# Notebook: a minibinder against a cystatin-domain protein from Stentor coeruleus

The target is a cystatin domain-containing protein from the ciliate Stentor coeruleus; the binder is a 91-residue helical minibinder. Structures and verdicts alike come from computation, and no experiment stands behind any of them.

Target sequence: MKAGGFNAAQAATGEVQNIIEQVRNAVADQIGNVGEYRAHSFQRQVVAGTNYKVKVHIFGDQYIHIKVFVPLPYTQQPPQLSTCETGKTESDPIN

Binder sequence at the start: SVKKGMRALIKYVSKIIDDAPSPEEFINDGYNFLTTLSKAEKLEIYRGLKKAGLIDDYLKELRRMRKLAKKYGSKKLEKEAIKHYNFIASQ

In silico complex, binder last:
């Protein structure tokens, strides 16, 4: 494993769900409100803070992939949405 | 508050050490944390730790990181942990 890479994909946790809730409005601004918004799986990368790539279940068999940056705790800044990719399936790999 | 933020930072570093699922993930996360901090961010951390009275608590975590890096044979991480320790301690 190279330094600086994302870790292997993992099943979502309550912590990851909490993180993506904090960017829910930013996601909704891009794709509209969704009824379901449940983290399915994620990869993370430490970078003076943490980048998360999260597969999110939104509707039926529809998923999105979002990238969220969580700043270091001492900054006391909230998670920031970096990217949002629509049109994903459960089996699409997170990139 | 500054103290709450610095305690959270110390816990963040503790989790890199204690919660890593493998030596490889510990080394990767520790190295990335230490090498992606800018000088300005390191100074902000120092000032916050000093104001909060938590310099020694933070230095303790950096010693733990160095010790584990040495145990796992990662000279790169060991070197970066020492470097950051000395920077904080010498301010």
């Amino acid at each position: 494993m190279k330094a600086g890479g994302f870790n292997a994909a993992q099943a979502a946790t309550g912590e990851v769900q909490n993180i993506i809730e904090q960017v829910r409005n930013a996601v909704a601004d891009q794709i509209g409100n969704v009824g379901e918004y449940r983290a399915h799986s994620f990869q993370r990368q430490v970078v003076a803070g943490t980048n998360y790539k999260v597969k999110v279940h939104i509707f039926g068999d529809q998923y999105i992939h979002i990238k969220v940056f969580v700043p270091l705790p001492y900054t006391q800044q909230p998670p920031q949405l970096s990217t949002c990719e629509t049109g994903k399936t459960e089996s699409d790999p997170i990139n | 508050s500054v103290k709450k933020g610095m305690r959270a930072l110390i816990k963040y570093v503790s989790k890199i050490i204690d919660d890593a699922p493998s030596p490889e993930e510990f080394i990767n996360d520790g190295y990335n944390f230490l090498t992606t901090l800018s000088k300005a961010e390191k100074l902000e951390i120092y000032r916050g730790l000093k104001k909060a009275g938590l310099i020694d608590d933070y230095l303790k975590e950096l010693r733990r990181m160095r010790k584990l890096a040495k145990k796992y044979g990662s000279k790169k991480l060991e070197k970066e942990a020492i470097k950051h320790y000395n920077f904080i301690a010498s301010q």

## The site

On the target, the site combines strand residues R44, V46 and T50, the loop V47, A48 and G49, and a second patch of L72, P73, Y74 and Q76. G5 and N7 lie at its edge. It is mostly greasy, with exposed backbone and one positive charge, R44.

In the starting binder, helix 1 covers the second patch: M6 and L9 pack on target Y74, A8 on P73, and Y12 on L72 and P73. The Y12 side chain also hydrogen-bonds to T50 and the backbone of G49. Helix 2 brings D29, which pairs with R44, along with N32, F33 and T36. Helix 3 sets E44 and I45 against Y74. This design is the first incumbent, and each candidate is compared with the incumbent of its moment.

## Candidate 1: S1H/Y12R

S1H/Y12R yields a binder that, compared to the incumbent, is predicted to grip the target less firmly. The incumbent stays.

S1, in the N-terminal loop, starts with a backbone hydrogen bond to target Q76, and Y12 sits in helix 1 over L72 and P73. Neither H1 nor R12 settles into a reliable modelled position. Arginine has no aromatic ring to lay on a greasy patch, which may be part of the loss, but the two mutations are not separated.

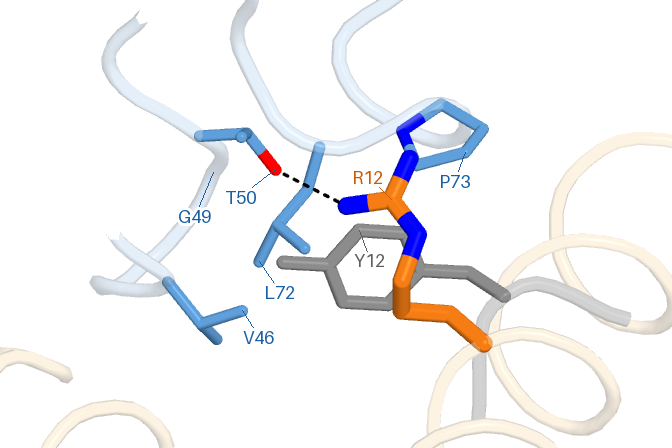
Close-up of Y12R, with the old side chain in gray, the new one in orange, and target residues V46, G49, T50, L72 and P73 in blue. Dashes in these pictures mark polar contacts in a single prediction; the text counts only contacts that most of the models share.

## Candidate 2: E41Q

Predicted binding to the target under E41Q is greatly improved, and this candidate becomes the incumbent.

Position 41 is in helix 3, at the edge of the interface. Both E41 and Q41 make only slight contact with target A48 and Y74, so the contacts do not explain the size of the gain. The plain chemical difference is that glutamine keeps the length and polarity of glutamate but drops its negative charge; that charge was perhaps unwelcome here.

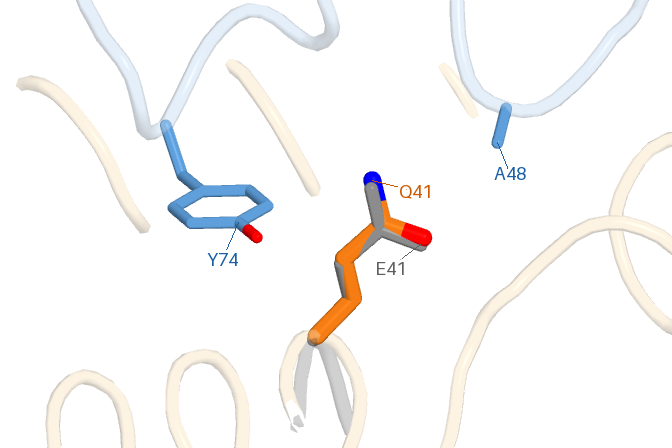
Close-up of E41Q near target residues A48 and Y74.

## Candidate 3: N32T/Q41K

It is through N32T/Q41K that the binder is modified, and its predicted affinity for the target falls. The incumbent is kept.

In helix 2, N32 packs on target A3 and V46, and its side chain hydrogen-bonds to the backbone of G4 and V46. T32 keeps only the bond to V46. K41 grazes Y74 and no longer reaches A48. Elsewhere, I16 gains packing on V46 while T36 loses its packing on V47. Threonine's shorter side chain may account for the lost contacts at 32, but the blame cannot be divided between the two mutations.

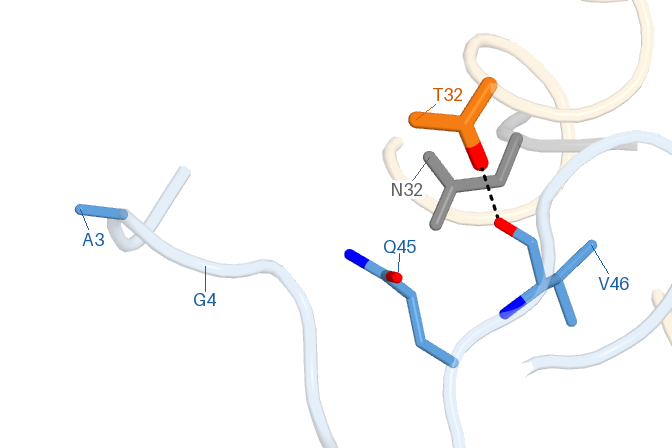
Close-up of N32T, with target residues A3, G4, Q45 and V46.

## Candidate 4: L9A

Here L9A is examined. Predicted binding to the target is severely diminished by it, and the incumbent stays.

L9 sits in helix 1 and packs on target Y74. A9 only grazes that ring. Alanine is much smaller than leucine, so the likely cause is lost greasy contact with Y74.

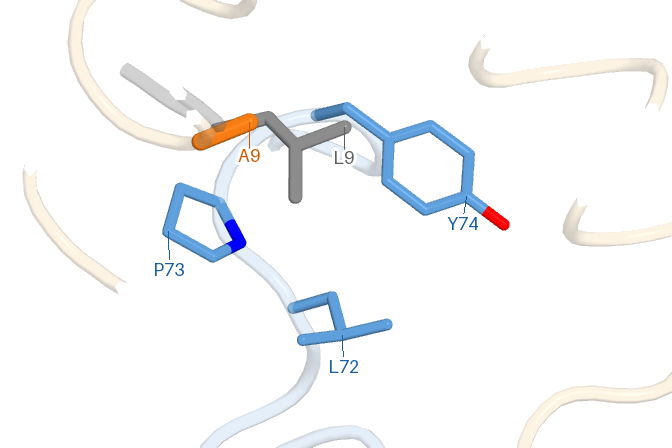
Close-up of L9A, with target residues L72, P73 and Y74.

## Candidate 5: Q41M

Q41M yields a binder that the model expects to hold the target less firmly than the incumbent does. The mutation is not carried forward.

M41 packs properly on target A48, where Q41 makes only slight contact with A48 and Y74. More contact therefore comes with a weaker prediction. Methionine is about as long as glutamine but not polar, so polarity seems to matter at this position.

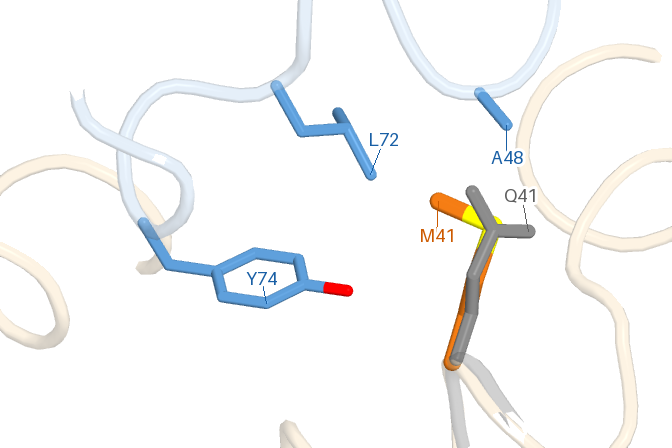
Close-up of Q41M, with target residues A48, L72 and Y74.

## Candidate 6: N28Y/F33L

Predicted binding to the target under N28Y/F33L is impaired, and the incumbent remains.

Both positions are in helix 2. N28 only grazes target G4 and G5, whereas Y28 packs on M1 and G5 and its side chain hydrogen-bonds to the backbone of G5. F33 packs on L72; L33 merely skims V46, A48 and L72. N32 also loses its bond to the V46 backbone. The smaller, non-aromatic L33 may cover L72 less well, outweighing what Y28 adds, though the pair is not separated.

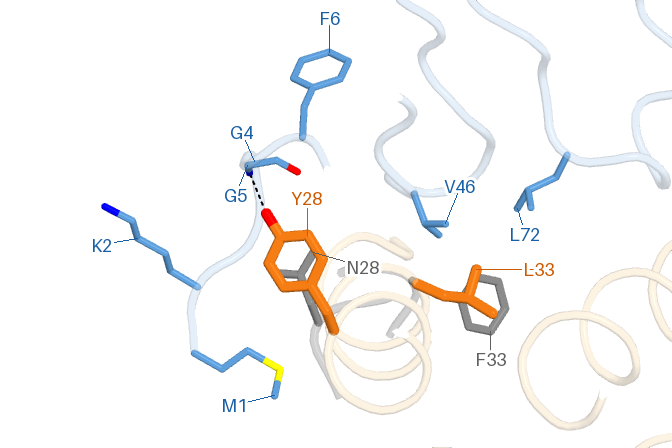
Close-up of N28Y and F33L, with target residues M1, K2, G4, G5, F6, V46 and L72.

## Candidate 7: I45L

It is through I45L that the binder is modified, and its predicted affinity for the target drops. The incumbent holds its place.

I45, in helix 3, packs on target Y74, and so does L45. The listed contact is unchanged and does not explain the loss. Isoleucine and leucine are equally greasy and equal in size, differing only in where they branch, so shape may be what counts.

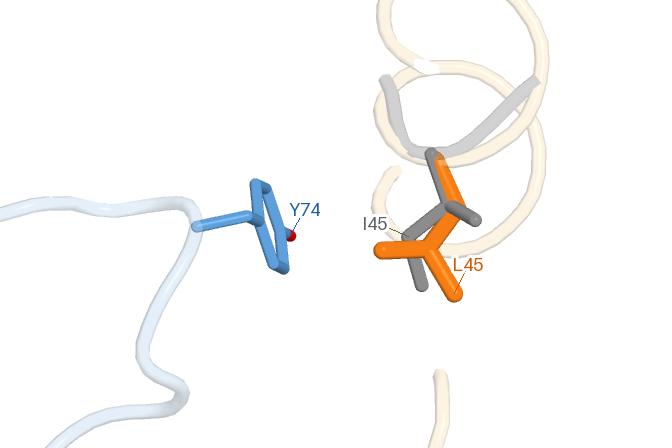
Close-up of I45L against target residue Y74.

## Candidate 8: A8H/L37F

Here A8H/L37F is examined. Predicted binding to the target is severely diminished by the pair, and neither mutation is kept.

A8, in helix 1, lightly touches target P73; L37, in the loop after helix 2, lightly touches A48 and L72. Neither H8 nor F37 has a dependable modelled position. Both replacements are much bulkier than the originals, which may be more than these places can accept, but this candidate cannot say which one does the harm.

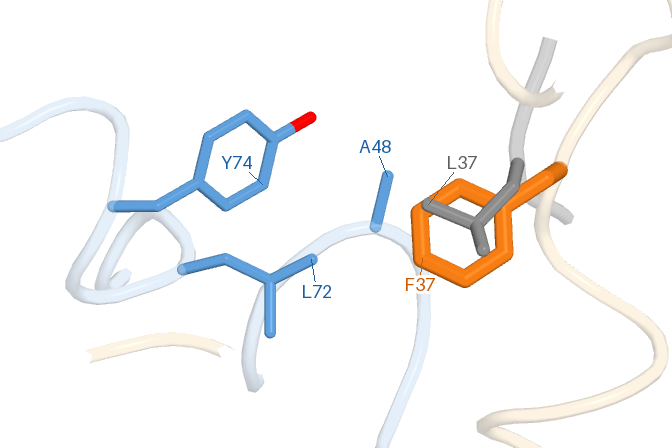
Close-up of L37F, with target residues A48, L72 and Y74.

## Candidate 9: L9F

L9F yields a binder that, compared to the incumbent, is predicted to grip the target more firmly. It becomes the new incumbent, carrying E41Q and L9F.

L9 packs on target Y74 alone; F9 packs on L72, P73 and Y74. Y12 also gains a side-chain hydrogen bond to the backbone of V47. Phenylalanine is larger and aromatic, which plausibly suits a patch made of leucine, proline and tyrosine.

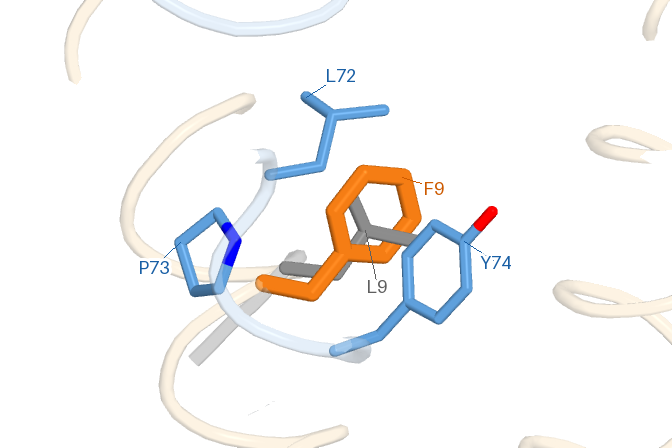
Close-up of L9F, with target residues L72, P73 and Y74.

## Candidate 10: L43M

Predicted binding to the target under L43M is preserved, with about the same standing as before. The incumbent stays.

Position 43 is in helix 3 and has no steady contact with the target, whether leucine or methionine. E25 gains packing on target N7, without visible benefit. One greasy side chain replaces another away from the interface, so a small effect is unsurprising.

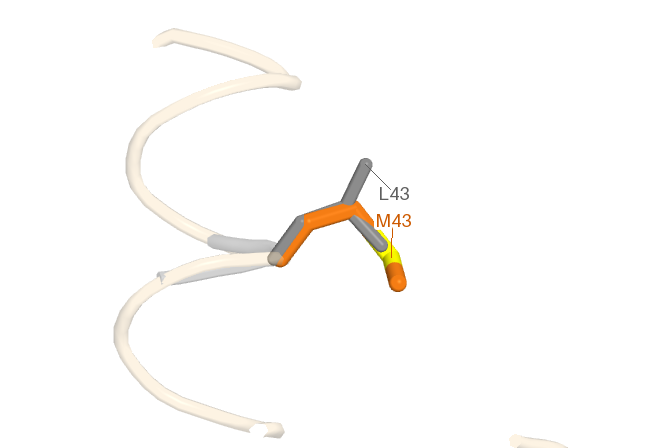
Close-up of L43M, where no target residue is close enough to be drawn.

## Candidate 11: Q41L

It is through Q41L that the binder is modified, and its predicted affinity for the target falls steeply. The incumbent is unchanged.

L41 grazes target A48, L72 and Y74, one residue more than Q41 does. E25 and D29 pick up contacts with N7, while F9 loses its packing on P73 and N32 its bond to the V46 backbone. As with Q41M, removing polarity at 41 goes with a loss.

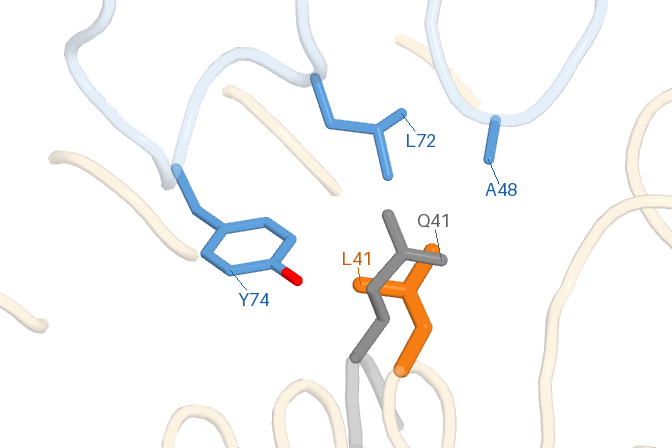
Close-up of Q41L, with target residues A48, L72 and Y74.

## Candidate 12: F9L/Q41N

Here F9L/Q41N is examined. Predicted binding to the target is greatly weakened by it, and the incumbent remains.

F9L undoes the earlier L9F, and packing shrinks from target L72, P73 and Y74 to Y74 alone. N41 grazes A48 and Y74 just as Q41 does. Y12 trades its bond to the V47 backbone for one to T50. The smaller, non-aromatic L9 is a likely contributor; asparagine is polar like glutamine but shorter, and its own share is not isolated.

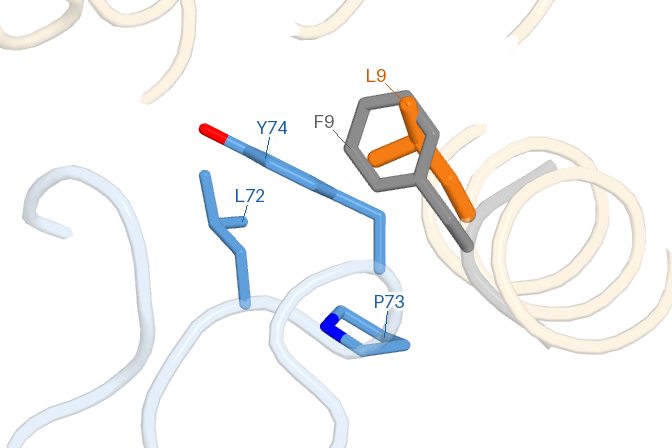
Close-up of F9L, with target residues L72, P73 and Y74.

## Candidate 13: N32Q

N32Q yields a binder that is predicted to hold the target less firmly than the incumbent. It is set aside.

In the incumbent, the N32 side chain hydrogen-bonds to the backbone of target G4 and V46 and packs on A3. Q32 packs on V46 but makes neither bond, and Y12 loses its bond to the V47 backbone. Glutamine offers the same polar group on a longer chain, so length probably matters here.

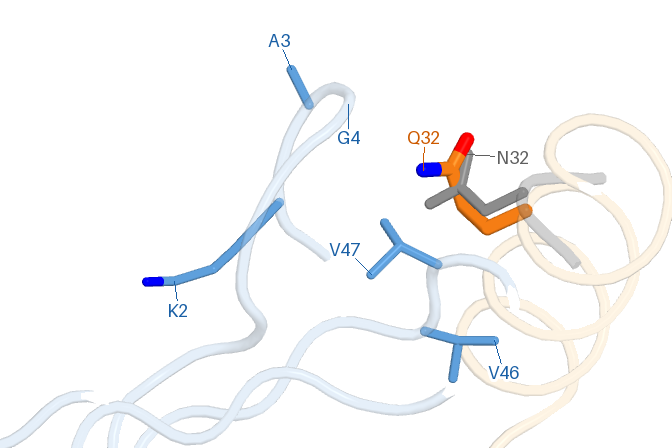
Close-up of N32Q, with target residues K2, A3, G4, V46 and V47.

## Candidate 14: L37F

Predicted binding to the target under L37F is badly impaired, and the incumbent stays.

This mutation appeared earlier beside A8H; here it stands alone and is enough for a large loss. L37 lightly touches target A48 and L72, while F37 has no position the model is sure of. The larger aromatic side chain may simply not fit in this loop.

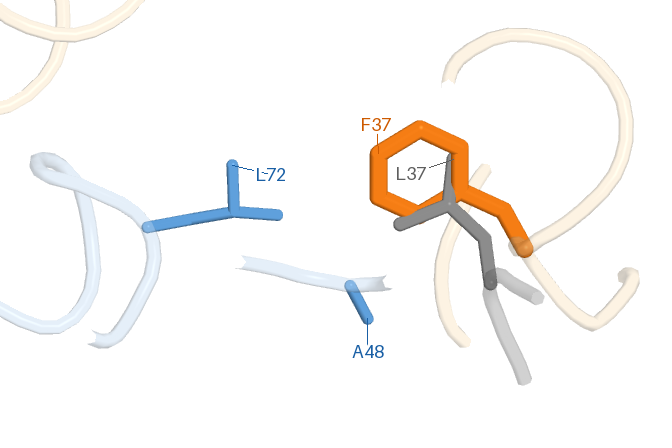
Close-up of L37F, with target residues A48 and L72.

## Candidate 15: E44V

It is through E44V that the binder is modified, and its predicted affinity for the target declines. The incumbent is kept.

E44, in helix 3, both packs on target Y74 and hydrogen-bonds to it. V44 keeps the packing but, having no polar group, cannot keep the bond. Y12 also loses its bond to the V47 backbone. New contacts from E25, N28 and D29 to N7 do not make up the difference.

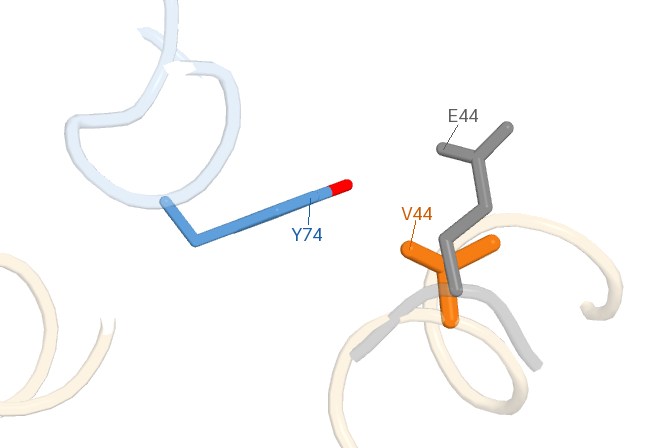
Close-up of E44V against target residue Y74.

## Candidate 16: Q41D

Here Q41D is examined. Predicted binding to the target is greatly reduced by it, and the incumbent stays.

D41 grazes target A48 and Y74 as Q41 does, so the direct contacts say little. Around it, Y12 loses its bond to the V47 backbone and E44 its bond to Y74, while N28 gains one to N7. Aspartate brings back a negative charge, consistent with the gain seen when E41 gave its charge up.

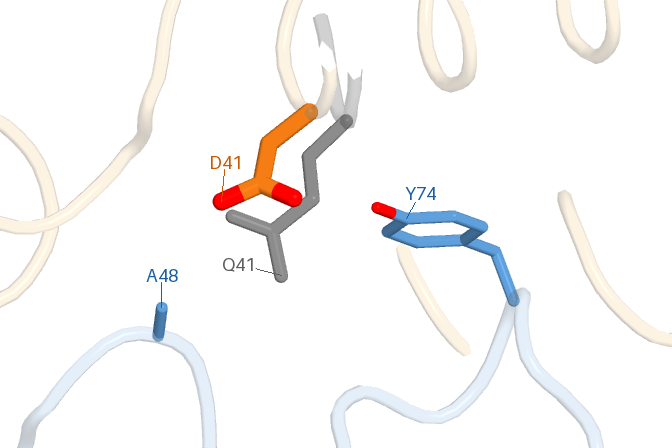
Close-up of Q41D, with target residues A48 and Y74.

## Candidate 17: Y12W/S38T

Y12W/S38T yields a binder that, compared to the incumbent, is predicted to grip the target more firmly. Both mutations are carried forward.

Y12 packs on target G49, L72 and P73 and hydrogen-bonds to the backbone of V47 and G49. W12 gives up those bonds but packs on V46 as well as G49, L72 and P73. Position 38, in the loop after helix 2, has no steady target contact before or after, while neighboring L37 now packs on A48. Tryptophan's larger aromatic surface may repay the lost bonds, though S38T is not tested apart from it.

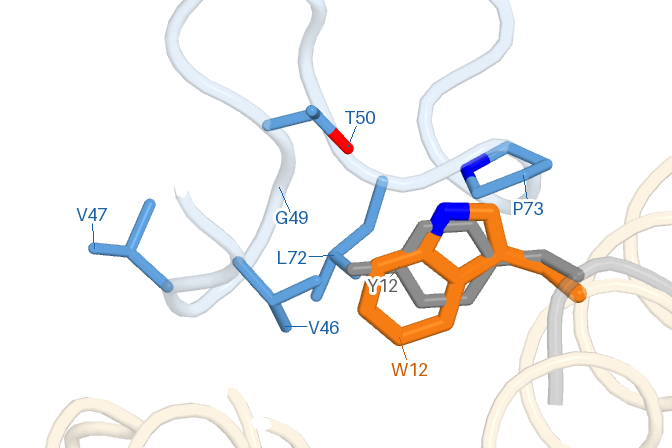
Close-up of Y12W, with target residues V46, V47, G49, T50, L72 and P73.

## The final design

The last incumbent is the best overall. It carries L9F, Y12W, S38T and E41Q, and is predicted to bind far better than the starting design, with a confidently modelled interface.

Final binder sequence: SVKKGMRAFIKWVSKIIDDAPSPEEFINDGYNFLTTLTKAQKLEIYRGLKKAGLIDDYLKELRRMRKLAKKYGSKKLEKEAIKHYNFIASQ

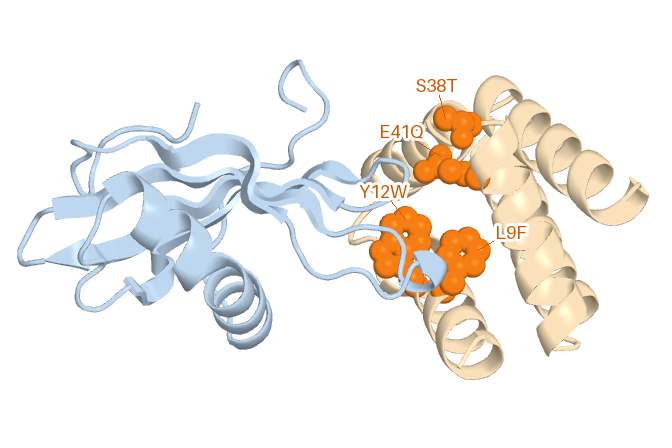
The whole final complex, with the target in pale blue, the binder in pale orange, and the side chains that differ from the start as orange spheres.

## What this target wants from a binder

The predictions favor broad aromatic side chains in helix 1 against target L72, P73 and Y74. At position 9, phenylalanine is preferred to leucine, and alanine is poor. At 12, tryptophan looks better than tyrosine, with the caution that S38T came along; arginine did badly, though beside S1H.

Helix 2 is favored when it meets the strand and loop with polar groups of the right size. N32 does best as asparagine: glutamine alone is worse, and threonine was worse in company with Q41K. D29 faces R44 with the opposite charge and T36 bonds to the A48 backbone, but neither was varied. F33 seems worth keeping over L72, although its only replacement came with N28Y.

In helix 3, position 41 favors glutamine, neutral and polar. Glutamate, aspartate, methionine and leucine all fare worse there, while lysine and asparagine failed only in pairs. Contact counts are a poor guide at this spot. E44 is better kept for its bond to Y74, and I45 is preferred to leucine.

The main things to avoid are phenylalanine at 37, small side chains at 9, and negative charge or a purely greasy side chain at 41. New contacts to N7 at the rim are no substitute for the central ones: they appeared in several candidates, and none of those was predicted to improve.